# An antibody Fv against Immunity protein 53

The target is Immunity protein 53 from Mycobacteriales, possibly a single domain of it, and the binder is an antibody Fv.

Target sequence: MSDDTEVLSTDARLRGHVFYVDGDWFFDVDWVRPDGTRDTDINSYEYGLIDPGPDPRLSGMRIVERIISEFDEKYRDLPYGSPRP

Starting heavy (HC) and light (LC) variable domains: VH: EVQLQESGPSLVKPSQTLSLTCSVTGDSDKEYFLSWIRKFPGNKLEYMGYIRDDGRTHYHPSLKSRISITRDTSKNQYYLQLNSVTTEDTATYYCASGPLRVWGAGTTVTVSS VL: DIVLTQSPATLSVTPGDSVSLSCRASQSELQFPHWYQQKSHESPRLLIKYYYETLSGIPSRFSGSGSGTDFTLSINSVETEDFGMYFCQQVFFRDHTFGGGTKLEIK

A model of the two together, with the target as the first chain:
């Protein structure tokens, strides 16, 4: 199962997506390198387990959208690589 | 179907490094989110940290200076290393899969002179 | 810093009683607590995900509820096999914490 749906912060420094590992759905919000790729050499801004409900992919995307919106509204000035406050 | 088993010393002296192994069987070719948890005397649980399927780690802030979680994907083994132990590190240590659905049996480690 | 406070610390009951175990979070978050049972000489077992979802194979006498910062694990008609420790846990991976636990013991 491929997850091609992504959410970007307004400044394109965060990229959120959902993914499936070994029976569980997760969300991930990563910092983005200047070349546009997710930076997996540093910790995610945030990530976590998704409630398995009837549509875990959609539930996860809503969580990602909420986190990204919060960043855009409150935390745009955070240094690159900062954890979610 | 996944099975987890901790192994390592049952006795470690203060100031030494505690090293434990978690062996995963039943799905030998899969990458796992793997967590380490410990239970202190008095029935308190502490989530120590995890290693993600992409190799990234996260550690409890109180342990961050002393803890290391690593893996060898070719052996399907995960490792906990805790430096500079004291008697307060005496606990039963568990490894567990991702959302803590499957737990190992636990291994009791005593830190004592 | 999210703190999970479980109460009571010990709950002494007779088999057949119905009980409620409390888990209170110091702040409201996006994530919801899981509940674990640990019987003597066993590893913890996940009972309930996301404060309310009972896993397959868990007896129907267990249920979870709550909202905001206050969450409850209920056991209808406690059986002798239910005695042991119960823990709640916050599931966001960055701020992983367990509550202090509630010991359910025979009166």

Numbering runs sequentially along each chain rather than by an antibody scheme. Binder residues are marked HC or LC, and unmarked residues are the target's. All structures and outcomes here are computed, not measured.

The starting design sits on a set of strands and their acidic loops. HC Arg52 and HC Arg56 form salt bridges with Asp28, and the latter also reaches Asp30. HC Phe33 and HC Pro99 lie against a hydrophobic patch of Phe26, Tyr47 and Leu49. LC CDR2 covers Asp51 and Pro52, while LC CDR3 meets Phe27 and the strand from Tyr45 to Gly48. Each mutant is built on the best design so far, called the reference, and compared with it.

## LC CDR2 and the loop around Asp51

LC E53Q removes the charge from a glutamate that only grazes Pro52. The replacement is predicted to be harmless but brings no gain, so the reference stays. The glutamine finds no lasting partner, which suggests that this position contributes little.

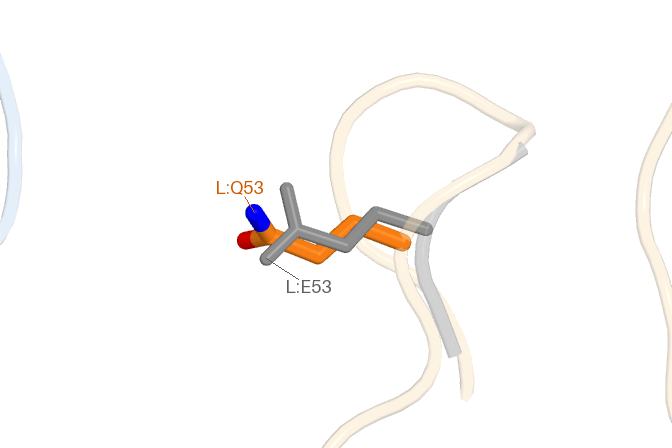
LC E53Q with the old binder overlaid on the new pose, the old side chain gray and the new one orange, and no target residue (blue in other close-ups) near enough to draw. The close-ups each come from a single predicted structure, whose polar contacts are dashed; the text follows the consensus of the predictions, so the two can differ.

LC Y52H changes a tyrosine that rests on Asp51 and hydrogen-bonds to it. The mutant is a better predicted binder and becomes the reference. Histidine keeps the same contacts, so they alone do not explain the gain. Small adjustments elsewhere may contribute, including a new salt bridge from HC Arg101 to Asp22.

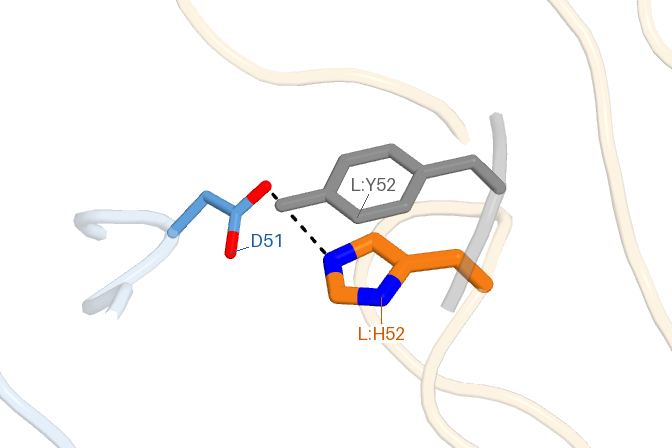
LC Y52H beside the target's Asp51.

## HC CDR2 and the LC loops along the strands

HC R52Y comes with LC Y50N. The arginine pairs with Asp28, hydrogen-bonds to Ser44 and leans on Tyr47, while the tyrosine hydrogen-bonds to Asp24 and the Ile50 backbone and covers Ile50 through Pro52. The result is a large predicted loss. The mutant cannot be placed reliably on the target, and either replacement could be responsible.

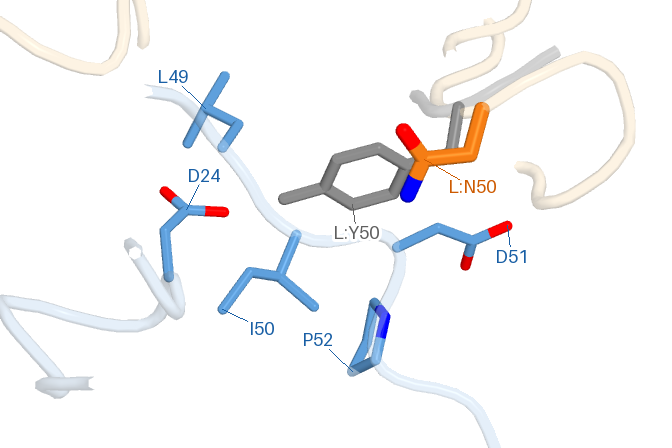
LC Y50N overlaid on the reference pose, with Asp24 and Leu49 through Pro52.

HC R52H alone alters the arginine that touches Asp28, Ser44 and Tyr47. This mutant scores far below the reference. Histidine packs against Phe19 instead, and HC Arg56 loses its hydrogen bond to the Ile42 backbone. A short, mostly neutral ring probably cannot stand in for a long cation at Asp28.

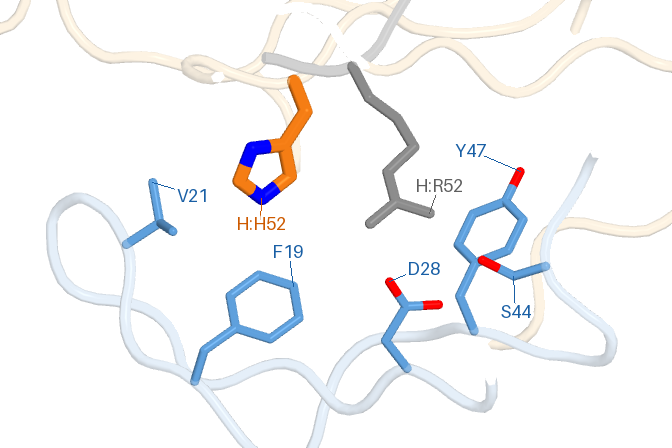
HC R52H among Phe19, Val21, Asp28, Ser44 and Tyr47.

LC Y50T and LC R94D change the tyrosine spanning Asp24 and Pro52, along with a CDR3 arginine that pairs with Glu46 and hydrogen-bonds to the Arg84 backbone. Together they are predicted to destabilize the complex severely, and no dependable pose emerges. An aspartate could repel Glu46 and threonine offers less surface than tyrosine, but the effects cannot be separated.

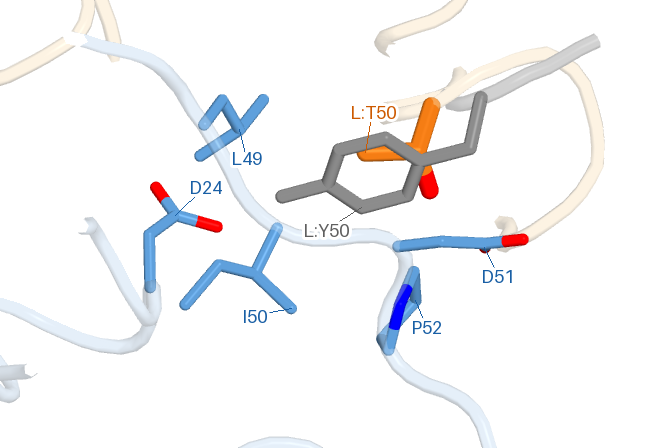
LC Y50T near Asp24, Leu49, Ile50, Asp51 and Pro52.

HC R56L replaces an arginine that bridges Asp28 and Asp30, packs on Thr40, and hydrogen-bonds to Ser44 and the Ile42 backbone. It is predicted to be very harmful. Leucine keeps only the Thr40 contact, the pose shifts, and HC Arg52 lets go of Ser44 and Tyr47. This polar site seems to need a side chain that can hydrogen-bond.

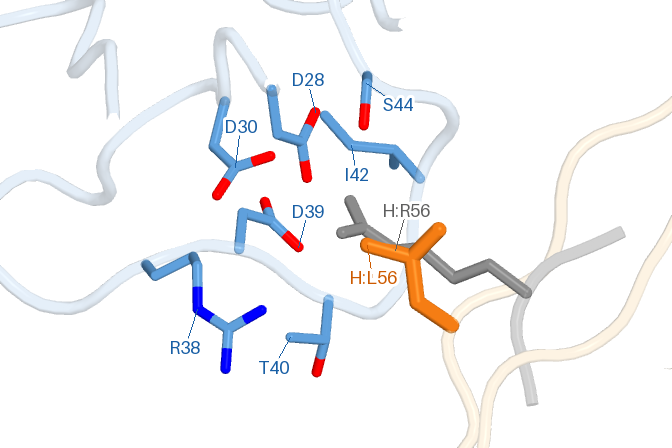
HC R56L with Asp28, Asp30, Thr40, Ile42 and Ser44.

HC R52V and LC H52V put valine in place of the arginine at Asp28 and the histidine at Asp51. The mutant is a much poorer predicted binder, with no trustworthy placement. Valine can make neither polar interaction. Losing the arginine may be enough, as HC R52H suggests, so the cost of the LC replacement is unknown.

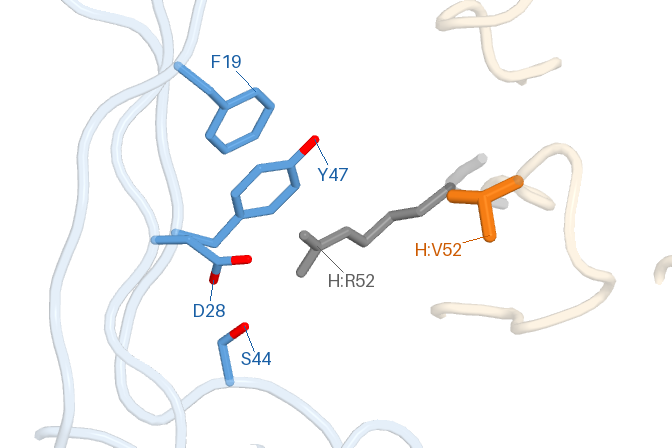
HC R52V overlaid on the reference pose, with Phe19, Asp28, Ser44 and Tyr47.

In CDR3, LC F92K and LC R94Y replace a phenylalanine lying against Glu46 and the arginine that engages Glu46 and Arg84. The pair gives a predicted loss. Lysine settles on nothing, tyrosine merely brushes Ser44 and Tyr45, and the neighboring LC Phe93 leaves Phe26, Gly48 and Leu49. Moving the positive charge along the loop apparently fails to preserve its fit.

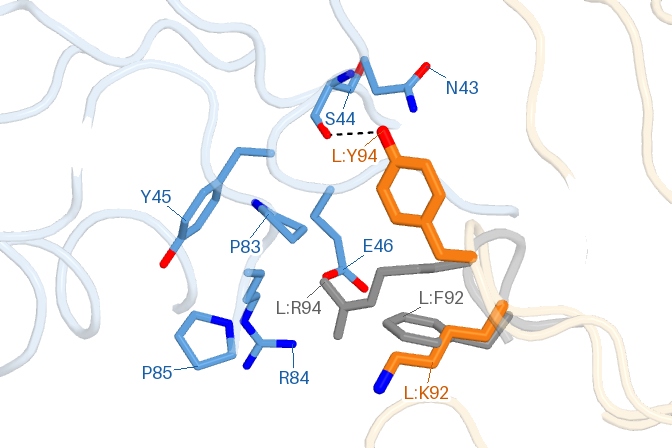
LC R94Y and LC F92K, with Ser44, Tyr45, Glu46 and Arg84.

## The hydrophobic patch and its polar rim

HC F33L and HC P99I change a CDR1 ring that touches Tyr47 and a CDR3 proline that touches Asp24 and Leu49. The pair is predicted to stabilize the complex, and both replacements enter the reference. Leucine barely reaches Tyr47, while isoleucine keeps the proline's contacts and adds Phe26. Fuller coverage of the hydrophobic patch is a plausible cause, though neither replacement is tested alone.

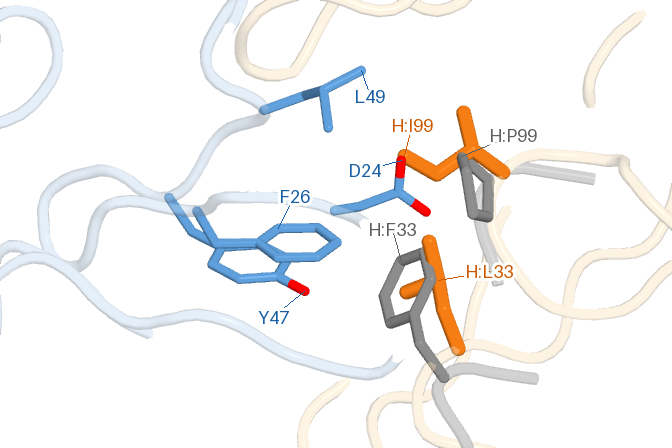
HC P99I and HC F33L, with Asp24, Phe26, Tyr47 and Leu49.

HC R52Y now appears by itself, removing the arginine that contacts Asp28, Ser44 and Tyr47. A large predicted loss follows. Tyrosine lies against Phe19 and Val21, and HC Arg56 again loses the Ile42 backbone. As with histidine, the new packing does not appear to make up for the Asp28 salt bridge.

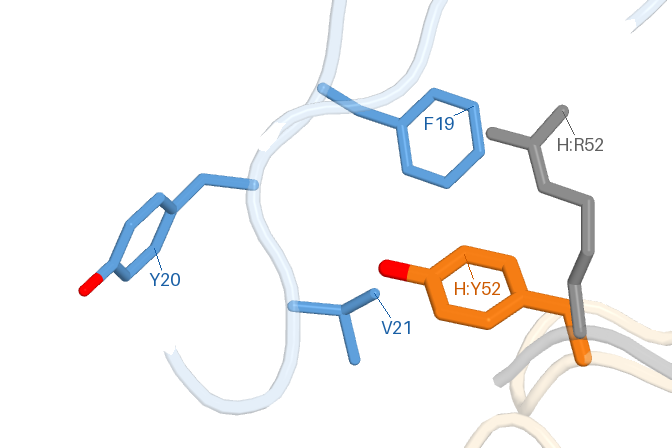
HC R52Y with the old binder overlaid on the new pose, beside Phe19, Tyr20 and Val21.

HC L33G and LC Y50S shrink the leucine at the edge of Tyr47 and the tyrosine that now contacts Asp24, Leu49, Asp51 and Pro52. The mutant scores well below the reference, a large drop. Glycine holds no contact, and serine retains only Asp51. The lost tyrosine surface is a likely cost, but glycine may also loosen HC CDR1.

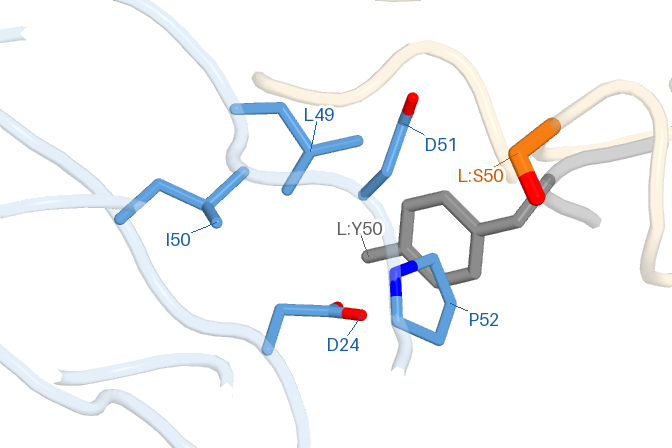
LC Y50S with Asp24 and Leu49 through Pro52.

LC Y50V alters the same tyrosine, this time with LC F93W, which enlarges a ring resting on Phe27 and Glu46. The combination is predicted to be harmful. Valine keeps Leu49 and Asp51 but gives up Pro52 and the Asp24 hydrogen bond. Tryptophan stays on Phe27 and trades Glu46 for Ile67 and Arg84. Its wider reach may fail to offset the missing tyrosine, or may itself fit poorly.

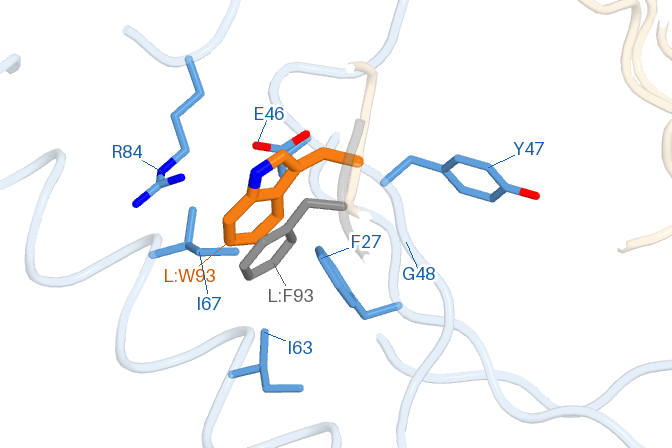
LC F93W with Phe27, Glu46, Ile63, Ile67 and Arg84.

HC I99F puts a ring where isoleucine meets Asp24, Phe26 and Leu49. This makes a poorer predicted binder. Phenylalanine still touches Phe26 and Leu49 but not Asp24, and HC Tyr32 comes away from Asp22. The contacts change little, so the ring may simply be too bulky or rigid here.

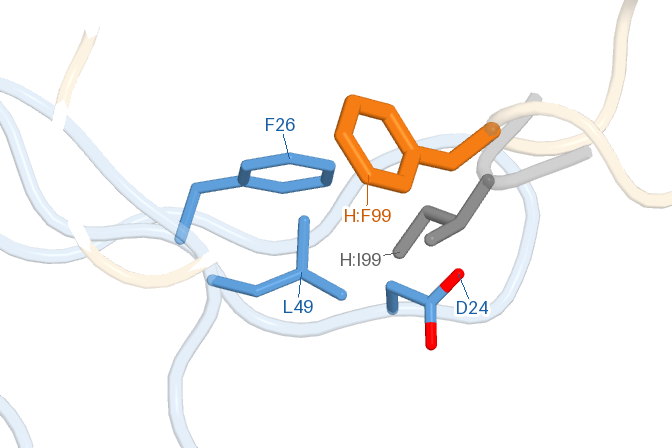
HC I99F with Asp24, Phe26 and Leu49.

HC R56H and HC I99L change the arginine linking Asp28, Asp30, Thr40, Ile42 and Ser44, and the isoleucine on Asp24, Phe26 and Leu49. The mutant scores about level with the reference and is not carried forward. Leucine keeps Phe26 and Leu49. Histidine loses the salt bridges but retains Thr40 and the Ile42 backbone hydrogen bond, which HC R56L lacks. That bond may matter more than charge, although a new salt bridge from HC Asp54 to Arg38, or the leucine, could be compensating.

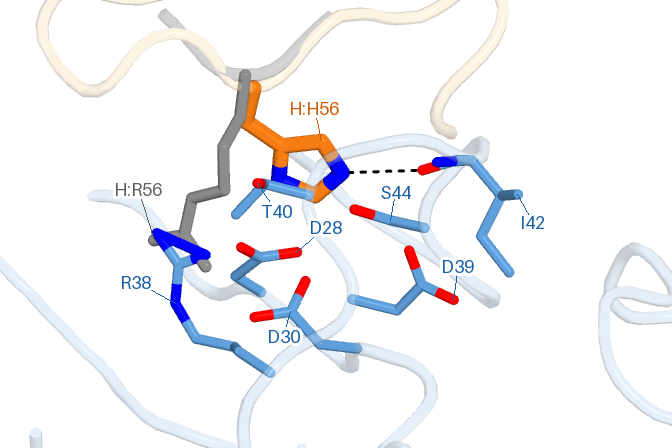
HC R56H with the old binder overlaid on the new pose, near Asp28, Asp30, Arg38, Thr40 and Ile42.

HC Y32S and LC F92S each exchange a ring for serine. The tyrosine covers Val21, Asp22 and Phe26 and hydrogen-bonds to Asp24, and the phenylalanine now lies on Phe27 and Leu49. The outcome is a predicted loss. Both serines only skim the target, so reduced packing is the likely reason, with each one's share unknown.

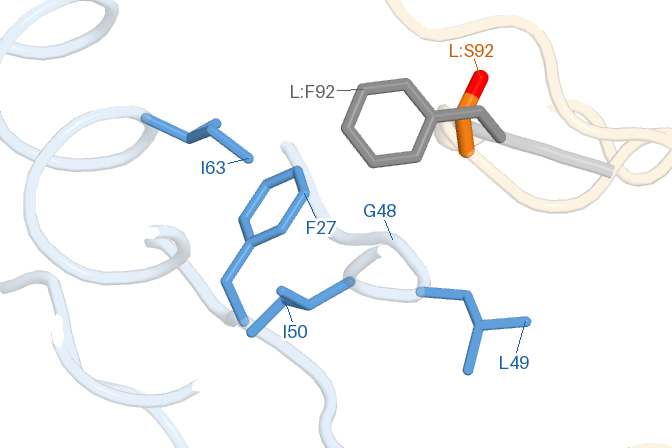
LC F92S with Phe27, Gly48, Leu49, Ile50 and Ile63.

## LC CDR3 and the strand from Tyr47 to Leu49

LC H96F replaces a histidine that has no persistent contact with the target. It yields a large predicted gain and becomes the reference. Phenylalanine packs across Tyr47, Gly48 and Leu49, where the glycine's lack of a side chain probably leaves room for a flat, nonpolar ring. HC CDR1 also resettles, with HC Leu33 taking over Asp22 and Phe26 from HC Tyr32.

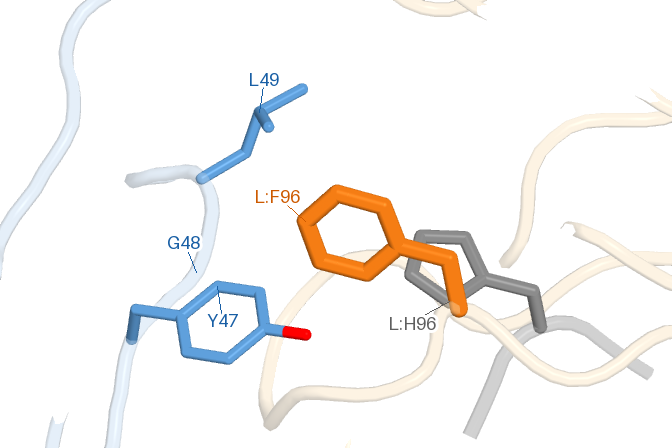
LC H96F with Tyr47, Gly48 and Leu49.

LC V91M lengthens a valine that packs on Leu49 and shares a backbone hydrogen bond with it. The predicted effect is neutral, and the reference keeps valine. Methionine preserves both interactions, as might be expected when the hydrogen bond involves no side chain.

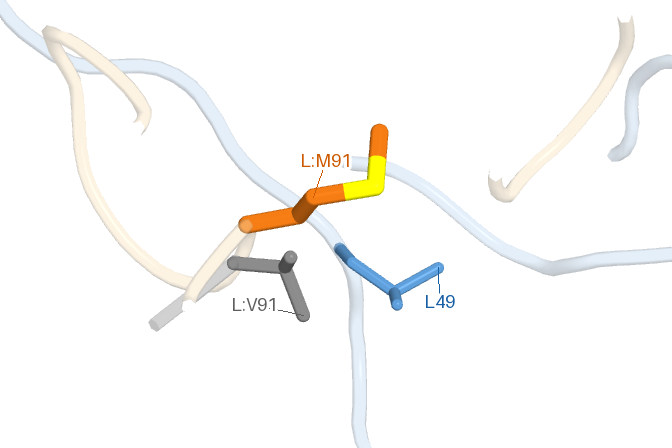
LC V91M beside Leu49.

## What the target wants from a binder

The best design carries HC F33L, HC P99I, LC Y52H and LC H96F. It scores far above the starting design, and its interface is predicted with confidence.

Its sequences: VH: EVQLQESGPSLVKPSQTLSLTCSVTGDSDKEYLLSWIRKFPGNKLEYMGYIRDDGRTHYHPSLKSRISITRDTSKNQYYLQLNSVTTEDTATYYCASGILRVWGAGTTVTVSS VL: DIVLTQSPATLSVTPGDSVSLSCRASQSELQFPHWYQQKSHESPRLLIKYYHETLSGIPSRFSGSGSGTDFTLSINSVETEDFGMYFCQQVFFRDFTFGGGTKLEIK

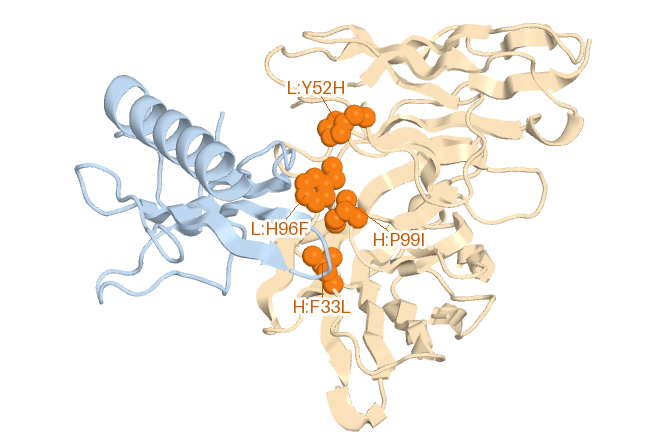
The final complex, with the target pale blue, the binder pale orange and the side chains that differ from the start as orange spheres.

The predictions favor nonpolar coverage of Phe26 and the stretch from Tyr47 to Leu49. Phenylalanine at LC 96 is the clearest single gain. HC 99 suits isoleucine, and perhaps leucine, better than phenylalanine, while HC Leu33 covers Val21, Asp22 and Phe26. LC Val91 pairs with the Leu49 backbone and can give way to methionine.

Around this patch, the predictions favor polar partners. HC 52 needs arginine facing Asp28, since every replacement tried there accompanies a large loss. HC 56 appears to need a hydrogen-bond donor for the Ile42 backbone, either arginine or possibly histidine. Histidine is preferred to tyrosine at LC 52, although it has no steady target contact in the final model. Tyrosine at LC 50, against Asp24, Asp51 and Pro52, and arginine at LC 94, against Glu46, look worth keeping, as do the rings at HC 32 and LC 92, though all were changed only in pairs.

The changes to avoid, as modelled, are removing the cation from Asp28, putting a purely hydrophobic side chain at HC 56, crowding HC 99 with a ring, and trimming interface aromatics down to small residues.